Q: The target is the phosphocarrier protein HPr from Lacrimispora saccharolytica: MKAFDYTVREQSGIHARPAVKLAMESQKYNSRIILFLDEKTADASDVMAIMGLNIKFDDIIRVEITGTDEDTAYEGLRDFLFNRLPY

The starting binder is a nanobody, numbered sequentially along its chain: QVQLQESGGGLVQAGDSLRLSCTTSGSTLSLFSMGWFRQAPGEEREFGASILHTGATNYADSVKGRFTISRDNAKNTVYLQMNSLKAEDTAVYYCAAMYFRGSDYSDFYIYWGQGTQVTVSS

This is the structural model for those sequences.
């Protein structure tokens, strides 16, 4: 298992469009990717599950990655969240 | 335009079962990923369950093992079977449909029903 925290930089949070982008990125990997916000979880490959977390600006989400390609998924998701998603 | 109509809500006792239905019109259900969300008074809407157009399902931890989402594409209907209901399941339940267009998913549409009230008394 690989994991990291991400502080949300999107001013409107991770609403529908960012949620779609995150789900698309997550679907590139064979690993199971779970997002945590407080006590709630979501499968990151499912747009509706992501939307249901109601992730807002400045929230800290934990990303947990488990699978055969978890090292690749970890690097890919970190790059995506820190460098590509915010805009 | 796609329209979603929920039905099957009502007042039940803790431990009871209830089945919600969501019927689509204006498009073919098999093209959509479908889901159920719920909103309790004073709270934000939260995810309950989804069934992707591929048939894959996901559930929120709070309902896993108690709720089952299913679809009947021939009837353009999605179901939520809710077993072992608890007071904390009291909410308005919304059906949602999501449709993607294009190879990069840059075009997408989200449709919501008007909601059906589920009340679980102890």
């Amino acid at each position: 298992m690989k994991a990291f925290d991400y502080t949300v930089r999107e001013q409107s949070g991770i609403h529908a469009r960012p949620a779609v982008k995150l789900a698309m990125e997550s679907q590139k990997y064979n690993s199971r990717i779970i997002l945590f916000l407080d006590e709630k979880t979501a499968d990151a490959s499912d747009v509706m599950a992501i939307m249901g977390l109601n992730i807002k600006f400045d929230d800290i989400i934990r990303v947990e990655i488990t699978g055969t390609d978890e090292d690749t998924a970890y690097e890919g998701l970190r790059d995506f969240l820190f460098n590509r998603l915010p805009y | 335009q796609v329209q979603l109509q929920e039905s099957g809500g009502g007042l039940v006792q803790a431990g009871d079962s209830l089945r919600l239905s969501c019927t689509t019109s204006g498009s073919t259900l098999s093209l959509f990923s479908m889901g159920w969300f719920r909103q309790a008074p004073g709270e934000e809407r939260e995810f309950g369950a989804s069934i992707l157009h591929t048939g894959a399902t996901n559930y929120a931890d709070s309902v896993k093992g108690r709720f089952t989402i299913s679809r009947d594409n021939a009837k353009n209907t999605v179901y939520l079977q809710m077993n072992s209901l608890k007071a904390e399941d009291t909410a308005v339940y919304y059906c949602a449909a999501m449709y993607f267009r294009g190879s990069d998913y840059s075009d997408f549409y989200i449709y919501w029903g008007q909601g059906t009230q589920v009340t679980v008394s102890s």

How does it sit?

A: The structures and binding outcomes here are all computer predictions, not measurements. The binder's framework residues Phe37 and Phe47 meet the target's Met48, while Glu44 forms a salt bridge with the target's Lys56. In CDR2, Ser50 and Asn58 hydrogen-bond to the target's Asp46. CDR3 covers a largely nonpolar helical surface, with Met98 on the target's Val47, Tyr105 on Met24, Ile110 on Met51, and Phe108 on Ala16, Arg17 and Val20.

Q: What does the first trial, Y105M in CDR3, do?

A: It is predicted to be tolerated, with little change in binding. Methionine lies against the target's Met24 as tyrosine does, so the ring seems dispensable. The starting design remains the current lead.

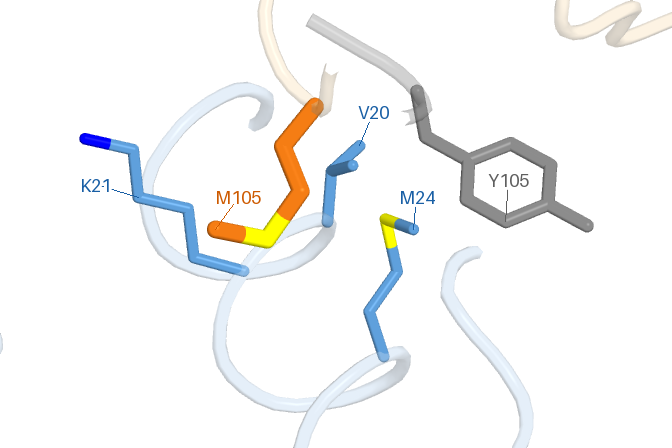
Y105M near Val20, Lys21 and Met24, with the old side chain gray, the new one orange and target residues blue. Dashes in these pictures mark polar contacts in a single prediction; the discussion ignores those that don't recur across predictions.

Q: And D104V, next door?

A: Predicted binding is far weaker. Asp104 has no steady contact with the target, yet the valine variant has no reliable docked position. The contacts don't explain this; the aspartate may help shape CDR3.

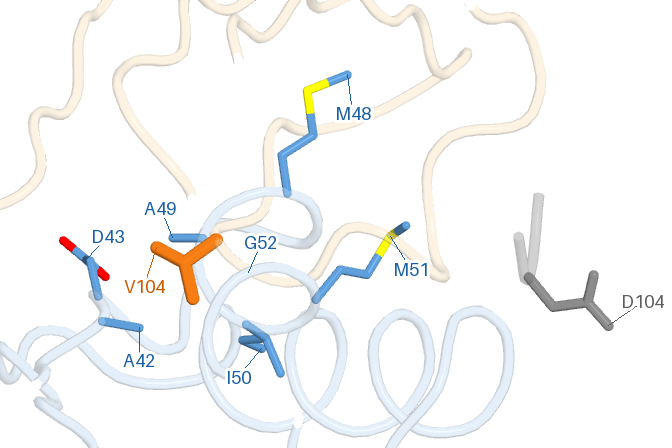
D104V laid onto the earlier design's pose, with the target's Asp43, Met48 and Met51.

Q: What about F108V, also in CDR3?

A: Predicted binding is about the same. Valine keeps phenylalanine's contacts with the target's Ala16, Arg17 and Val20. Elsewhere, packing on the target's Val20, Met51 and Gly52 grows, while the binder's Asp61 loses its hydrogen bond to the target's Thr41. A smaller nonpolar group apparently suffices.

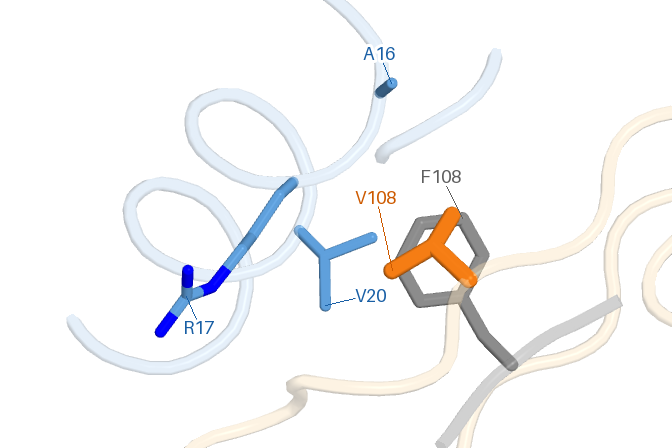
F108V beside the target's Ala16, Arg17 and Val20.

Q: What happens with Y105G?

A: This is predicted to be tolerated, with no real shift. Glycine only grazes the target's Val20 and Met24, suggesting that tyrosine's packing on Met24 contributes little.

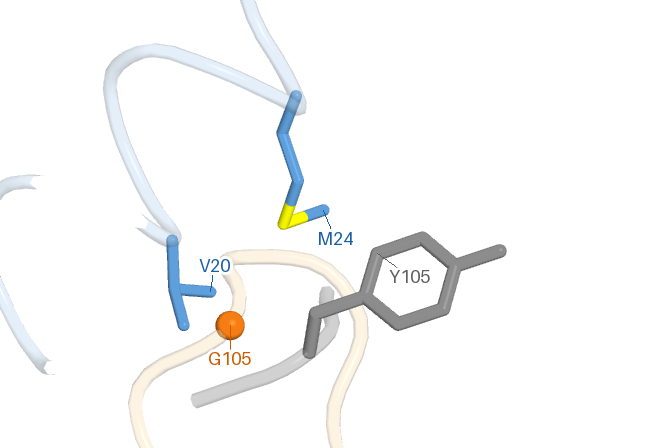
Y105G beside the target's Val20 and Met24.

Q: How do A96R and F100V fare together in CDR3?

A: The pair is predicted to bind far worse. Ala96 only brushes the target's Met48, whereas arginine presses on Met48 and Met51. Val100 reaches the target's Val20, where Phe100 has no steady contact, and the binder's Asp61 loses its bond to Thr41. A charge among methionines may be costly, but neither mutation is tested alone.

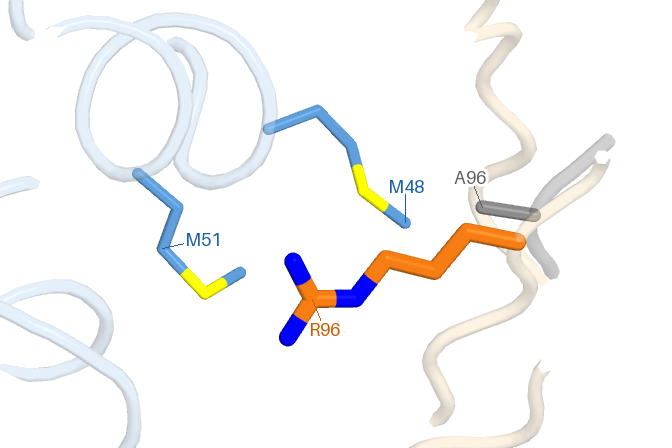
A96R beside the target's Met48 and Met51.

Q: And F108Q?

A: It is predicted to diminish binding sharply. Phenylalanine's seat on the target's Ala16, Arg17 and Val20 gives way to no dependable pose. Since valine is tolerated, glutamine's polarity is the likely problem.

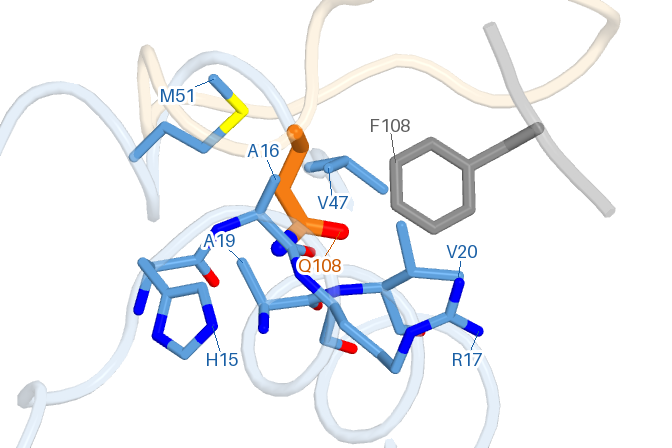
F108Q laid onto the earlier design's pose, near the target's Ala16, Arg17 and Val20.

Q: What about S50H in CDR2 with A96Y in CDR3?

A: Together they are predicted to be severely damaging, and the model cannot place the binder with confidence. The original Ser50 bonds to the target's Asp46, and both it and Ala96 lie by the target's Met48. Rings may crowd that space, though either mutation could be responsible.

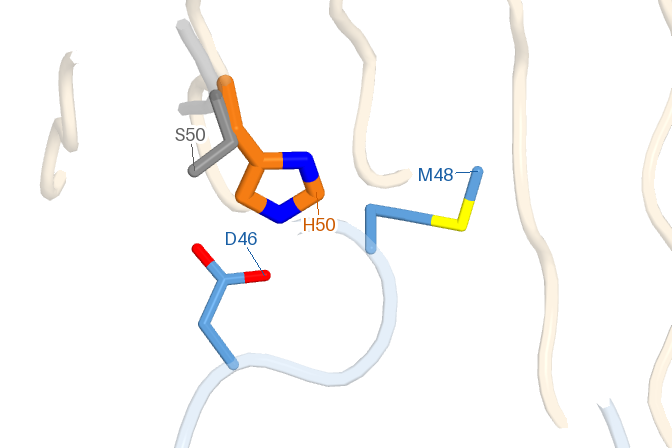
S50H beside the target's Asp46 and Met48.

Q: What do F100R and Y105L do as a pair?

A: Predicted binding is weaker. Arg100 gains a contact with the target's Met24, while position 105 moves from Met24 to Val20 and Lys21. The binder's Glu44 gains a hydrogen bond to the target's Asn54, but Ser106 and Phe108 lose hold of the target's Arg17. That rearrangement may be the cost, and it can't be assigned to one mutation.

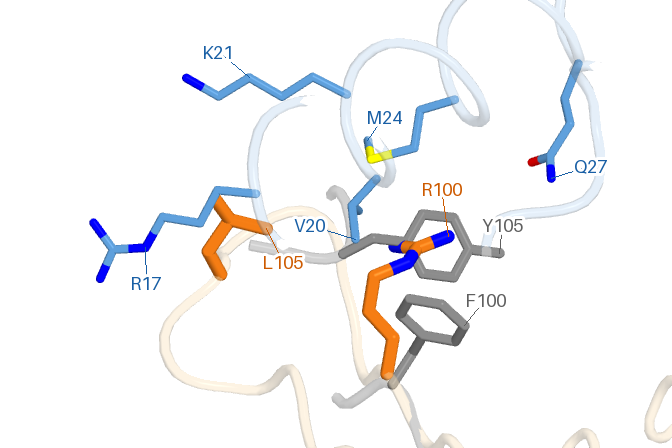
Y105L and F100R, with the old binder laid onto the new pose, near the target's Arg17, Val20, Lys21 and Met24.

Q: Next, A56R in CDR2 with R101P in CDR3?

A: This design is predicted to bind better and becomes the current lead. Ala56 has no steady contact, but arginine forms a salt bridge with the target's Asp43 and a hydrogen bond to Ser45. The binder's Asn58 also settles against Asp43. Position 101 makes no lasting contact either way. Charge pairing is a plausible cause, though proline could contribute through loop shape.

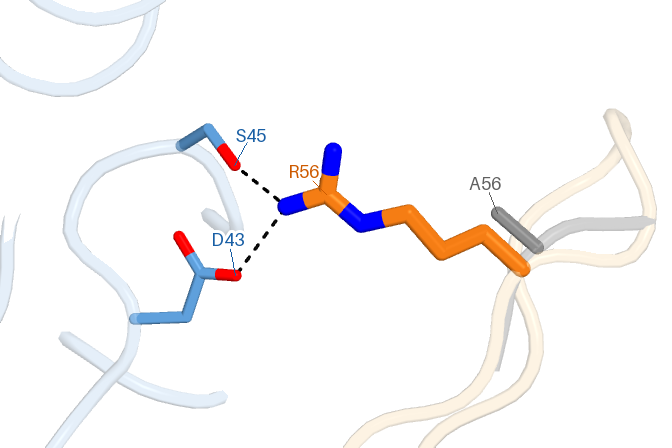
A56R beside the target's Asp43 and Ser45.

Q: What does L52F in CDR2 do to that design?

A: It is predicted to boost binding, so it joins the current lead. Leucine scarcely reaches the target's Asp46, while phenylalanine rests against it. The broader side chain probably fills a gap along this target loop.

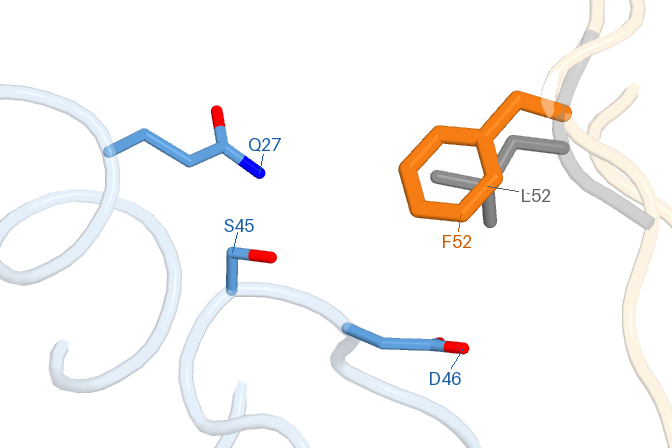
L52F beside the target's Gln27, Ser45 and Asp46.

Q: And F100Y?

A: Predicted binding is essentially unchanged. In the current lead, Phe100 now lies on the target's Val20, and tyrosine does the same without its hydroxyl adding a contact. Phenylalanine stays.

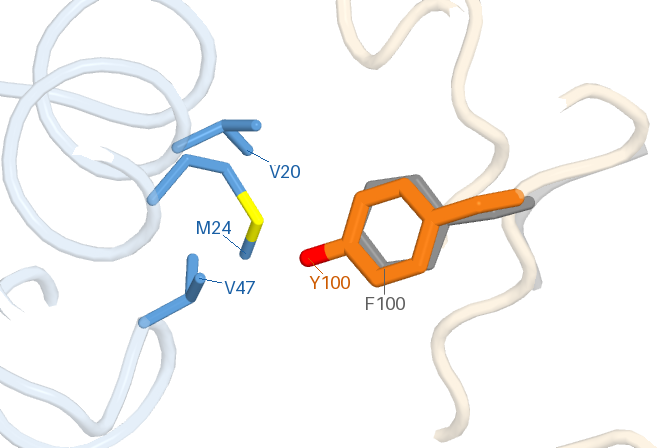
F100Y beside the target's Val20, Met24 and Val47.

Q: What about N58P in CDR2?

A: It is predicted to be damaging. Proline still touches the target's Asp46 but cannot donate asparagine's hydrogen bond. That loss probably matters, and proline may also strain the backbone.

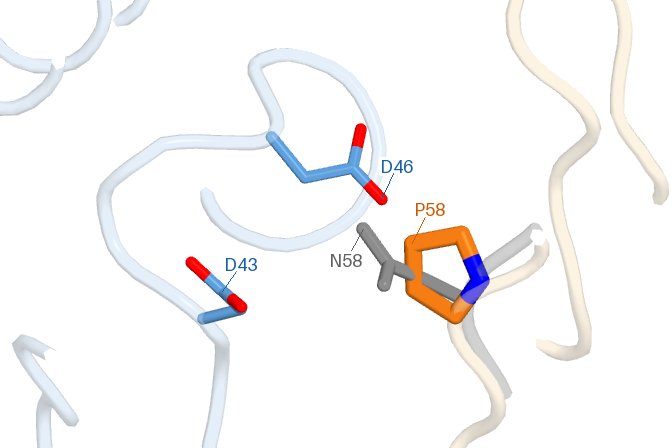
N58P beside the target's Asp43 and Asp46.

Q: How does M98L in CDR3 fare?

A: This mutation is predicted to be advantageous and is carried forward. Leucine keeps methionine's contact with the target's Val47, while the binder's Ala96 now packs against Met48 and its framework Trp112 against Met51. The shorter, branched side chain may let the nonpolar surfaces close together.

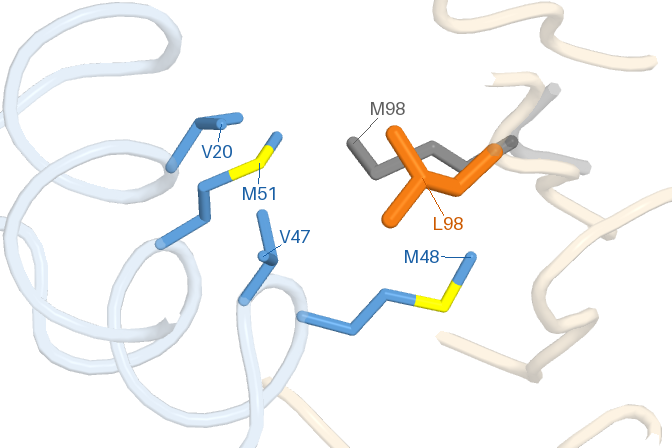
M98L among the target's Val20, Val47, Met48 and Met51.

Q: And Y105R?

A: It is predicted to bind much worse. Tyrosine rests on the target's Met24, but with arginine no trustworthy pose emerges. Methionine and glycine are tolerated in the starting design, so added positive charge, perhaps near the target's Arg17 and Lys21, is a likelier cause than lost packing.

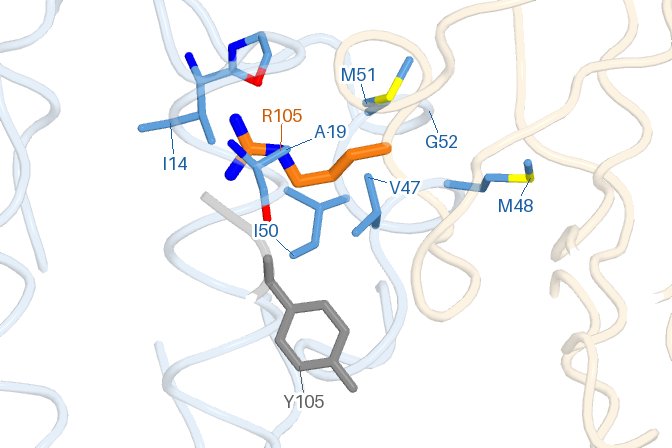
Y105R laid onto the earlier design's pose, with the target's His15, Val47, Met48 and Met51.

Q: What happens with R56Y?

A: Predicted binding is weaker. Tyrosine trades arginine's bonds to the target's Asp43 and Ser45 for a hydrogen bond to Arg32. A close approach of like charges, between the binder's Lys64 and the target's Arg32, also disappears, but that seems not to compensate. This supports a role for Arg56 in the earlier paired gain.

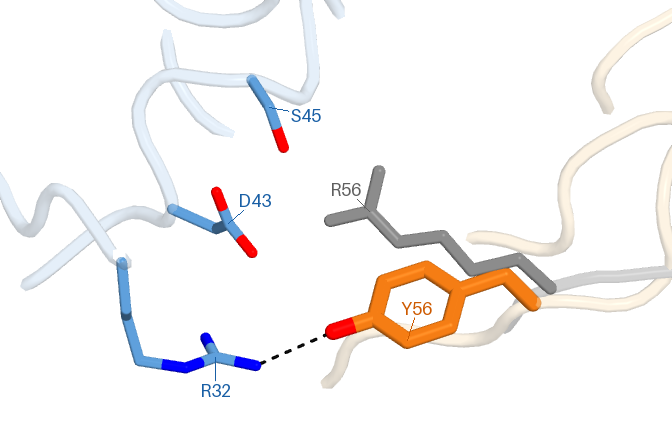
R56Y beside the target's Arg32, Asp43 and Ser45.

Q: What about F32H in CDR1?

A: It is predicted to be tolerated, with binding about level. Both rings merely skim the target's Gln27. The binder's Lys64 again parts from the target's Arg32, with no evident benefit, and the current lead stands.

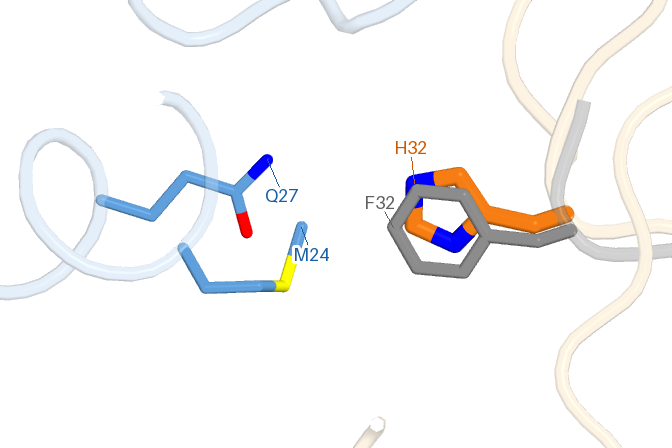
F32H beside the target's Met24 and Gln27.

Q: And S106T with F108Y in CDR3?

A: The combination is predicted to diminish binding. Ser106 by now only grazes the target's Arg17, and threonine has no steady contact. Tyr108 keeps phenylalanine's packing and adds a hydrogen bond to the target's backbone at Arg17. The contacts don't readily explain the decline; a polar group at 108 or branching at 106 could be involved.

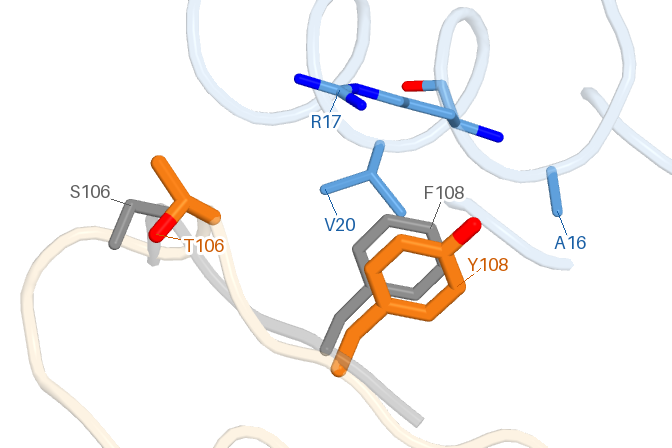
F108Y and S106T beside the target's Ala16, Arg17 and Val20.

Q: What do F52S and Y105L do together?

A: Predicted binding is much weaker. Serine gives up phenylalanine's contact with the target's Asp46, while Leu105 stays on Met24 like tyrosine. The binder's Arg56 loses its bond to the target's Ser45, and Ala96 its packing on Met48. Losing the ring at 52 is the natural suspect, but Y105L, present in two weaker pairs, is never isolated.

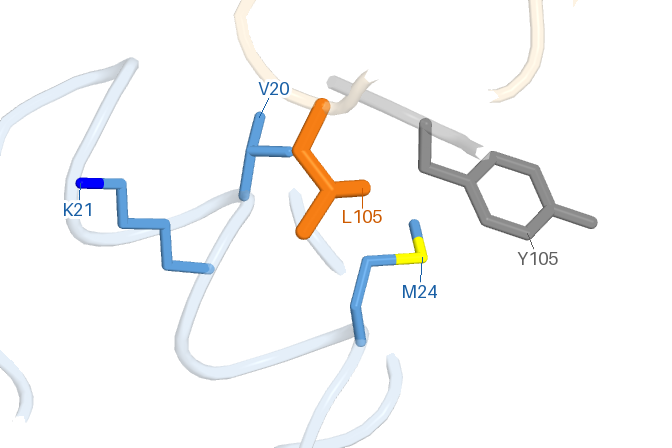
Y105L beside the target's Val20, Lys21 and Met24.

Q: Which design is best overall?

A: The one carrying L52F, A56R, M98L and R101P is predicted to bind far better than the start, with a confidently modelled interface. Its sequence is: QVQLQESGGGLVQAGDSLRLSCTTSGSTLSLFSMGWFRQAPGEEREFGASIFHTGRTNYADSVKGRFTISRDNAKNTVYLQMNSLKAEDTAVYYCAALYFPGSDYSDFYIYWGQGTQVTVSS

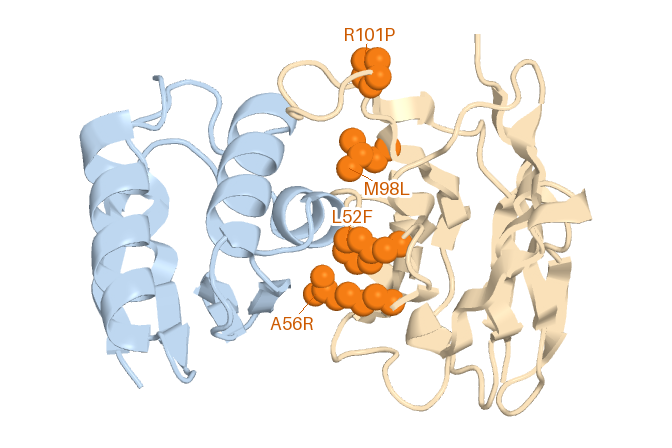
The whole final complex, with the target pale blue, the binder pale orange and side chains that differ from the start as orange spheres.

Q: What does this target want from a binder?

A: For the target's Asp43, Ser45 and Asp46, the predictions favor arginine at binder position 56, a broad ring at 52 and hydrogen-bond donors retained at 50 and 58. For the helical surface around Val20, Val47, Met48 and Met51, they favor nonpolar side chains: leucine at 98, phenylalanine or valine at 108, and phenylalanine or tyrosine at 100. The framework's Phe37, Phe47 and Glu44 keep their contacts from start to finish, though none is tested. Positions 32 and 105 allow some variation.

The predictions disfavor glutamine at 108, arginine at 105, proline at 58, tyrosine at 56 and valine in place of Asp104. Bulky residues at 50 and 96 also look risky, although that evidence comes only from paired mutations.